# Substitutions in a nanobody against a RelE/StbE family toxin

One helical phenylalanine stood out at this site, with three binder side chains gathered around its ring. It belongs to the target, a RelE/StbE family mRNA interferase toxin from a type II toxin-antitoxin system of the Parcubacteria group.

Target sequence: MIAVHFKPTFVRQFKKLPSDLQDEVIEKIHEFKHSKNHKKLKVHKLRGALKNYYSFSIDYKNRIVFQYENNREVVFVYIGDHNIYR

Starting nanobody: QVKLEESGGGSVQTGGSLRLTCAASGRTDDINVMGWFRQAPGKEREFVSGILKLLGIKGYADSVKGRFTISRDNAKNTVDLQMNSLKPEDTAIYYCAAPRLRGLRDGPSDYDYWGQGTQVTVSS

A model of the two together, with the target as the first chain:
Amino acid sequence: MIAVHFKPTFVRQFKKLPSDLQDEVIEKIHEFKHSKNHKKLKVHKLRGALKNYYSFSIDYKNRIVFQYENNREVVFVYIGDHNIYR
Amino acid sequence: QVKLEESGGGSVQTGGSLRLTCAASGRTDDINVMGWFRQAPGKEREFVSGILKLLGIKGYADSVKGRFTISRDNAKNTVDLQMNSLKPEDTAIYYCAAPRLRGLRDGPSDYDYWGQGTQVTVSS
């Protein structure tokens, strides 16, 4: 199982989400902790300025961005619409 | 199976303090929220406080804000409710509860697991 840590910015963003999306995020985080689910979550490495970051899908619009600390630990840094962060 | 157990209930005078503890045991890996509800005689269960343990997000009913503090101890797998400045109106059976894979809610129908309750009595 992968250990998940959260940056304060992630927590603030989570609090602003609608309740139904918060529930979906919680479900997807639990799925993410099991690496067998990473393919269906579309876990992938980001490019360019975010080259040390990874992302996975919550739904068709929203994503989580994270970074590995090591093979078994990650830090979640962003959640929201992937089209609006730059 | 998940089991929730409350402790720390008792009797105190108005203005006193009590600390309730909820311990979770069994298959707890999908328990991410712990909530406290209370039920006075002849009334429905009402939300008191809750914590989304994964993110450290806390909630309080308006009637207890500033007097009650919820906290977690991940090492002990417990959630505590520190109750200060207690009033006779706080007299109730206090229940610990948890939903499955949901965020923090204030409705009892959103909660799947319940403890047996602990009595809190606040005398004049």

All structures and binding changes here were computed from predicted interfaces, not measured. Numbering is sequential along each chain, not by an antibody scheme.

That phenylalanine was Phe14. From the binder's CDR2, Leu52, Leu54, Leu55 and Ile57 covered it and a largely hydrophobic patch around it. In CDR3, Leu101 lay against target His30, while Arg102, Gly103 and Arg105 converged on target Asp23. Each step was compared with the best design so far, the working design.

## Step 1: N32S and R105K

In the N32S/R105K variant, the predicted interaction with the target was strengthened. Lys105 kept arginine's salt bridge to target Asp23 and added a hydrogen bond to Ser19. In CDR1, Ser32 only grazed target Ile26 and His30, as asparagine had. The new bond may explain the gain, though neither substitution was tested alone. Both entered the working design.

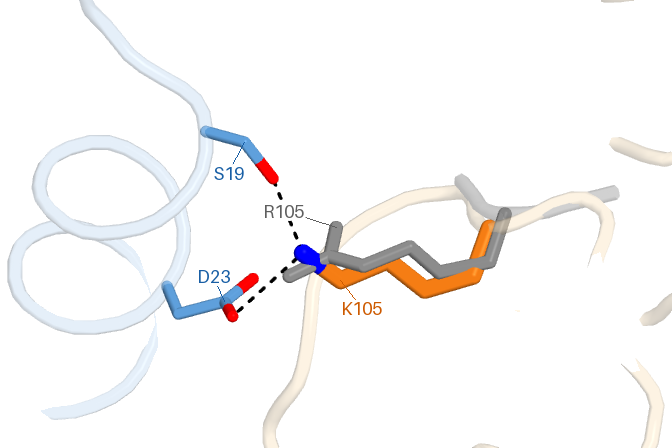
R105K beside target Ser19 and Asp23, with the old side chain gray, the new one orange and target residues blue. Each close-up shows one of several predicted models, with close polar atoms joined by dashes; some don't hold up in repeat predictions, and the text doesn't count them.

## Step 2: S32V and R102I

Once S32V and R102I were made, modelled binding was badly undermined. Binder Ser32 had brushed target Ile26 and His30, and Arg102 had brushed Asp23 and Ile26, but the variant could not be placed reliably. Losing a positive charge near Asp23 may have mattered, as may branching at position 32.

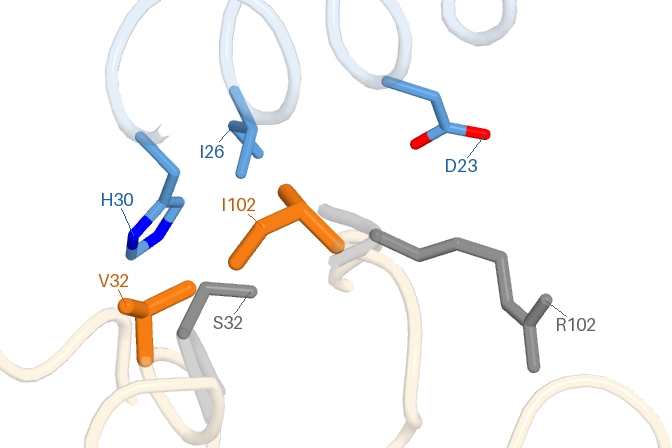
R102I and S32V overlaid on the earlier pose, with target Asp23, Ile26 and His30.

## Step 3: L54S and R102Y

It would seem that L54S with R102Y left predicted affinity far lower, with no dependable binding mode. Binder Leu54 had rested on target Phe6 and His30, and a small polar serine would cover little of those rings. Tyrosine also removed the charge at 102, so the cause stayed ambiguous.

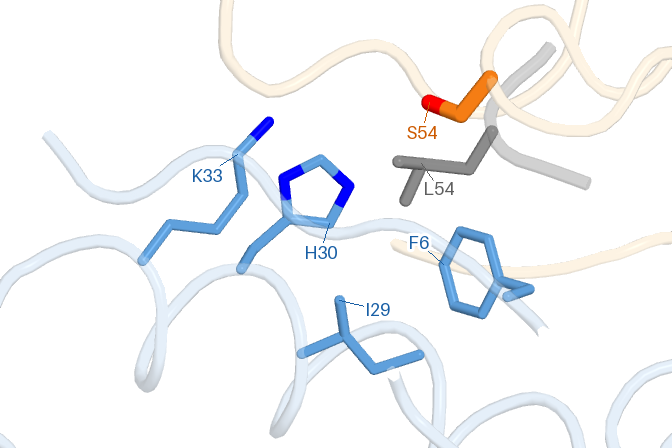
L54S overlaid on the earlier pose, near target Phe6, Ile29, His30 and Lys33.

## Step 4: L54K and G103D

In the L54K/G103D variant, the computed interaction was much weaker and its geometry uncertain. Lysine brought a charge to the contact with target Phe6. Binder Gly103 had hydrogen-bonded through its backbone to target Asp23, which would probably repel an aspartate there. Either could account for the loss.

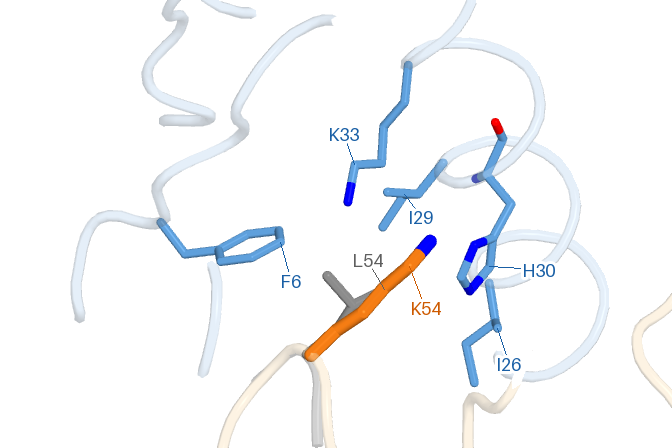
L54K overlaid on the earlier pose, near target Phe6, Ile29, His30 and Lys33.

## Step 5: I57T and G103A

With I57T and G103A in place, predicted binding fell sharply, and no convincing complex emerged. Binder Ile57 had packed against target Val11, Phe14 and Lys15. Threonine keeps the branch but is smaller and more polar, probably a poorer cover for that surface. Alanine, meanwhile, added a methyl where the binder's backbone had met Asp23.

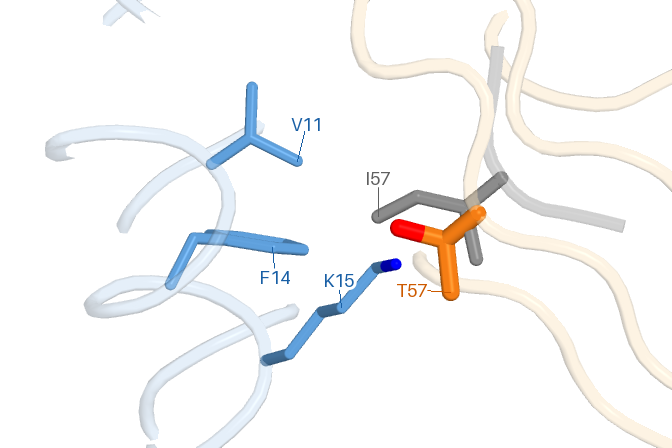
I57T beside target Val11, Phe14 and Lys15.

## Step 6: G103A

G103A alone appeared to lower predicted affinity. The pose was again doubtful, so the backbone bond to target Asp23 could not be confirmed. The drop was smaller than in step 5, suggesting that I57T had carried a cost of its own. The working design remained that of step 1.

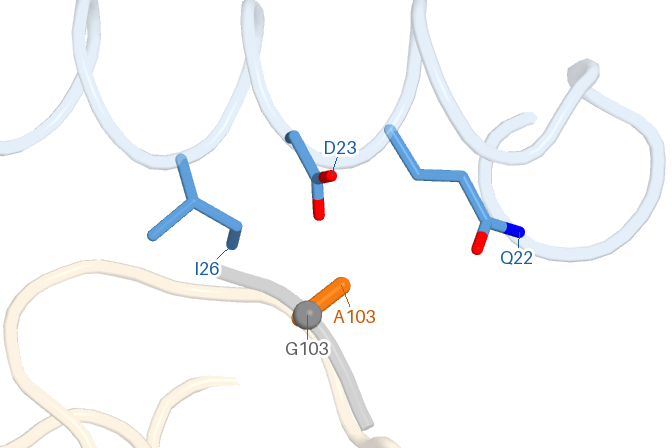
G103A beside target Gln22, Asp23 and Ile26.

## Step 7: G103A and D106T

In the G103A/D106T variant, the modelled interaction was strengthened. Binder Ala103 kept the backbone bond to target Asp23 and now also packed against Gln22. Since alanine alone had done worse, D106T made the difference in this pairing, yet neither residue at 106 touched the target consistently. An effect on loop shape or charge is only a guess. Both substitutions were carried forward.

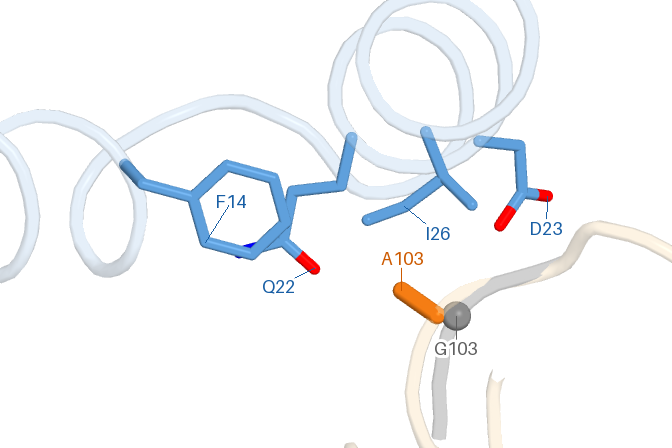
G103A beside target Phe14, Gln22, Asp23 and Ile26.

## Step 8: G56E

Once G56E was made, predicted binding stayed about level with the working design. Neither glycine nor glutamate made a lasting target contact, which probably explains why a charge was tolerated between the binder's Leu55 and Ile57. It was not kept.

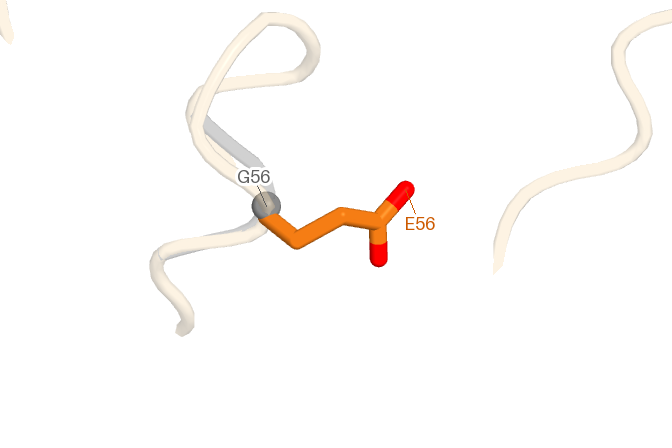
G56E, with no target residue close enough to be drawn.

## Step 9: D29E and L55I

D29E with L55I seemed to leave computed affinity far lower, and the pose became unreliable. Binder Asp29 had made a backbone hydrogen bond with target His30, while Leu55 had nestled among Phe6, Phe10 and Phe14. Isoleucine branches closer to the backbone and might fit those rings poorly, but D29E could also have contributed.

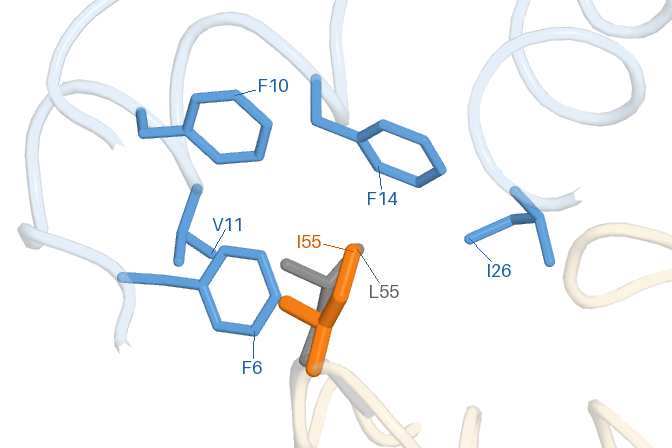
L55I among target Phe6, Phe10, Val11, Phe14 and Ile26.

## Step 10: L55E

In the L55E variant, the predicted interaction was severely weakened, with no trustworthy placement. This single substitution put a carboxylate where the binder's leucine had touched three target phenylalanines. Burying a charge among those rings would likely mean shedding water without gaining a partner.

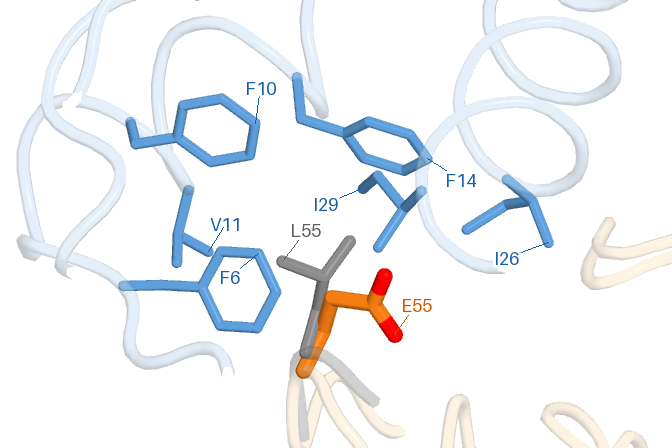
L55E overlaid on the earlier pose, among target Phe6, Phe10 and Phe14.

## Step 11: L54N and R102L

After L54N and R102L, modelled binding was far poorer and no clear pose remained. In the working design, Leu54 now packed on target Phe6 and Ile29, and Arg102 on Asp23. The pair put a polar amide on a hydrophobic surface and a hydrocarbon beside an acid, both plausible mismatches.

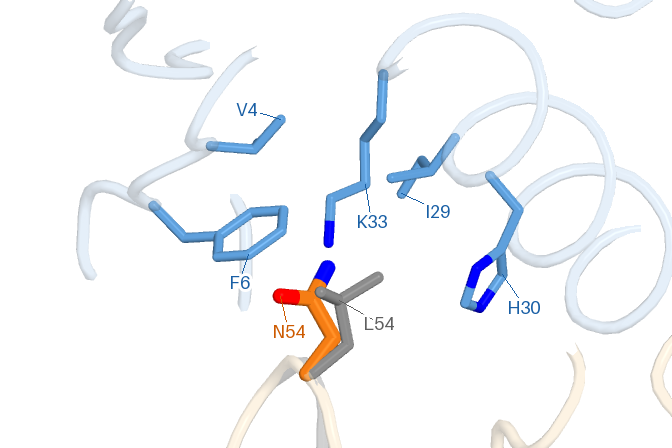
L54N overlaid on the earlier pose, near target Phe6, Ile29 and His30.

## Step 12: L55R and L101F

L55R with L101F appeared to cut predicted affinity steeply, leaving the complex ill-defined. Arginine brought length and charge into the target's phenylalanine cluster, probably a poor trade for leucine. Binder Leu101 had lain against target His30, and whether a ring would suit that spot could not be judged separately.

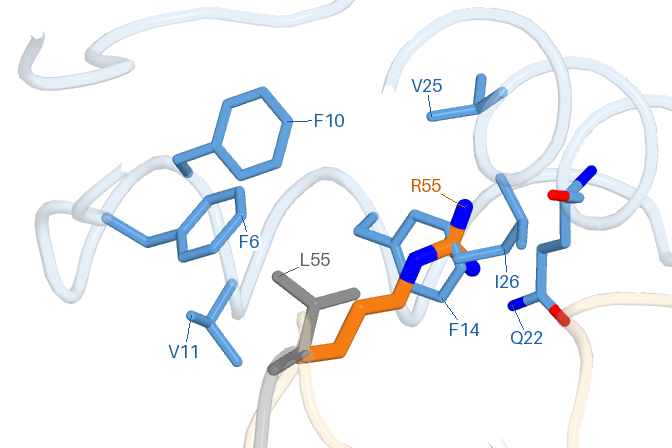
L55R overlaid on the earlier pose, among target Phe6, Phe10, Phe14 and Ile26.

## Step 13: L54F and R102Y

In the L54F/R102Y variant, the computed interaction was greatly weakened and the binder's position uncertain. Phenylalanine kept position 54 hydrophobic, but may have been too bulky against target Phe6 and Ile29. Tyrosine again removed the charge beside Asp23, which could equally explain the result.

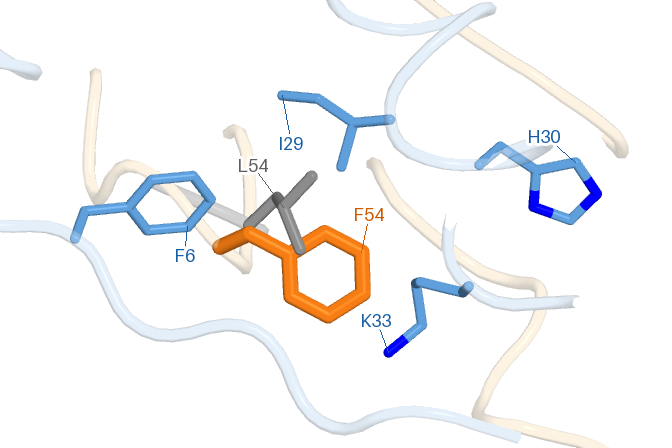
L54F beside target Phe6, Ile29, His30 and Lys33.

## Step 14: K105Q

Once K105Q was made, predicted binding was heavily undermined, and no credible pose was found. Binder Lys105 had hydrogen-bonded to target Ser19 and formed a salt bridge with Asp23. Glutamine can donate hydrogen bonds but is shorter and neutral. Since arginine had also made the bridge, positive charge with enough reach looked important.

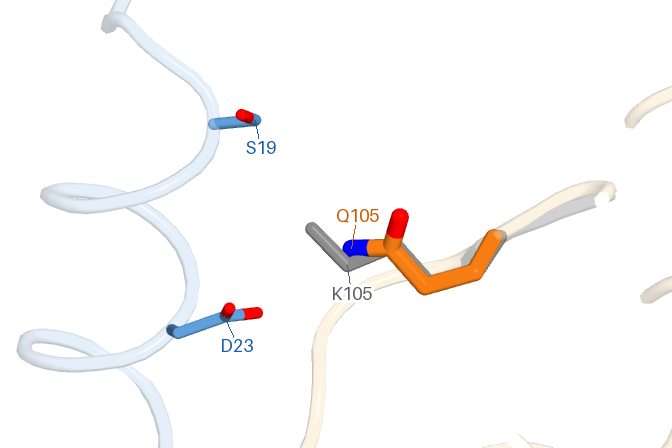
K105Q beside target Ser19 and Asp23.

## Step 15: S32T and L55A

It would seem that S32T with L55A left modelled affinity much lower, without a settled binding mode. Alanine would leave most of leucine's space among target Phe6, Phe10 and Phe14 empty. That looked the likelier cause, since binder Ser32 had only skimmed Ile26 and His30, but the two were not separated.

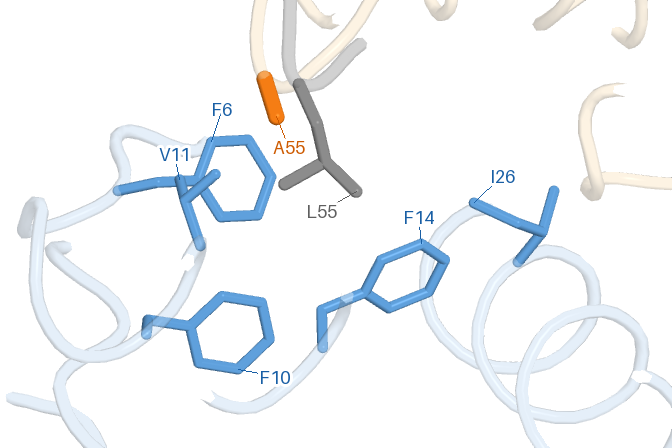
L55A overlaid on the earlier pose, among target Phe6, Phe10 and Phe14.

## Step 16: S32L and A103R

In the S32L/A103R variant, the predicted interaction was far weaker. Arg103 kept the backbone bond to target Asp23, added a salt bridge to it, and hydrogen-bonded to Ser19 and Gln22. Leu32 grazed only Ile26, and binder Asp30 gained a hydrogen bond to target His30.

However, binder Arg102 lost its packing on Asp23, and Lys105 its bond to Ser19. The new arginine may have competed with its neighbours, though these contacts do not fully explain so large a loss.

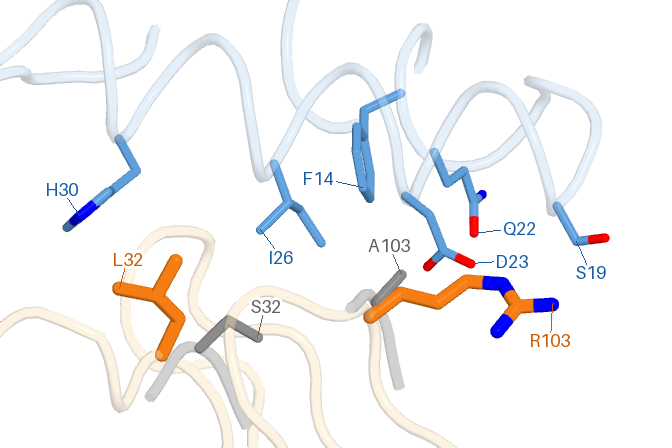
A103R and S32L with target Ser19, Gln22, Asp23, Ile26 and His30.

## Step 17: L55T

With L55T alone, computed binding dropped sharply and the pose was no longer secure. Threonine is uncharged, but short, polar and branched near the backbone. Taken with the other substitutions at this position, it suggested that target Phe6, Phe10 and Phe14 favored both leucine's hydrophobicity and its shape.

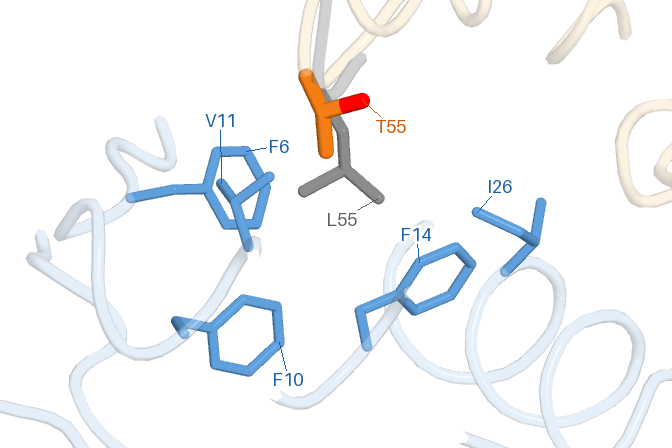
L55T overlaid on the earlier pose, among target Phe6, Phe10 and Phe14.

## Step 18: P99I

P99I appeared to leave predicted affinity far higher. Neither proline nor isoleucine held a steady target contact from this CDR3 position. Elsewhere, binder Leu54 gained packing on target His30, and Asp29 lost its backbone bond to that histidine. These shifts hardly explain the gain, but removing proline's backbone constraint may have let the loop settle better. P99I joined the working design.

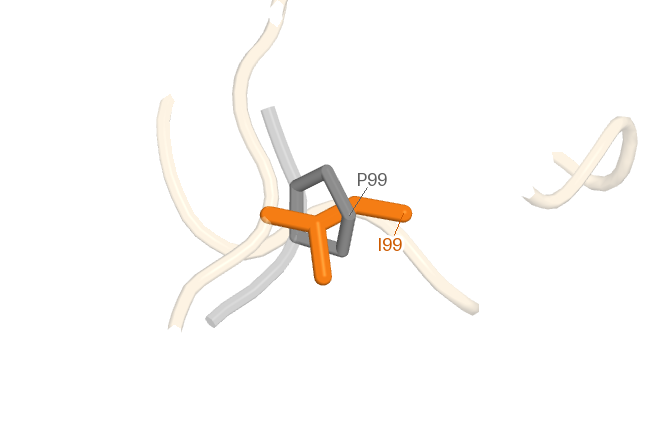
P99I, with no target residue near enough to be drawn.

## Step 19: L54V and I57H

In the L54V/I57H variant, the modelled interaction was much weaker, and the pose could not be trusted. Valine shortened the side chain that had reached target Phe6 and His30. Histidine put a polar ring where isoleucine had lain on Val11, Phe14 and Lys15. Either may have loosened CDR2's packing.

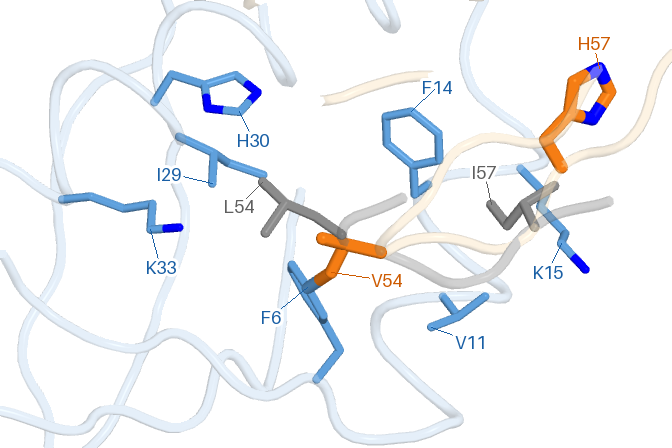
L54V and I57H with target Phe6, Val11, Phe14, Lys15 and His30.

## The final design and what the target favors

The best design came from step 18 and carried N32S, P99I, G103A, R105K and D106T. It had a confidently modelled interface and was predicted to bind far better than the starting nanobody.

Final sequence: QVKLEESGGGSVQTGGSLRLTCAASGRTDDISVMGWFRQAPGKEREFVSGILKLLGIKGYADSVKGRFTISRDNAKNTVDLQMNSLKPEDTAIYYCAAIRLRALKTGPSDYDYWGQGTQVTVSS

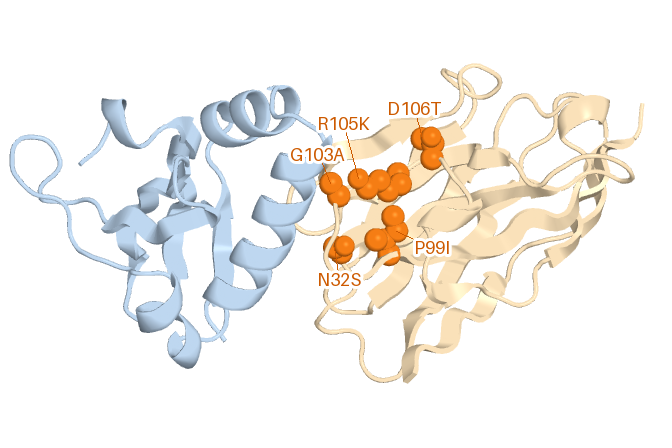
The final complex, with the target pale blue, the binder pale orange and the side chains that differ from the start as orange spheres.

The predictions favored aliphatic CDR2 side chains on the target's hydrophobic patch. The clearest case was binder Leu55 among Phe6, Phe10 and Phe14. Leu54 on Phe6 and His30 and Ile57 on Val11, Phe14 and Lys15 also looked worth keeping, although they were only changed in pairs. Leu52, on Phe14 and Ile26, was never varied.

In CDR3, they favored a long positive side chain at 105, with lysine reaching target Asp23 and Ser19. Alongside it sat Arg102 on Asp23, Leu101 on His30, and a small residue at 103 whose backbone bonded to Asp23. Alanine there paid off only with Thr106, and Ile99 helped without any steady contact, so loop positions off the interface deserve attention too.

The predictions argued against charged, polar or undersized residues in the phenylalanine cluster, against neutralizing position 105 and, less certainly, against crowding Asp23 with another large side chain.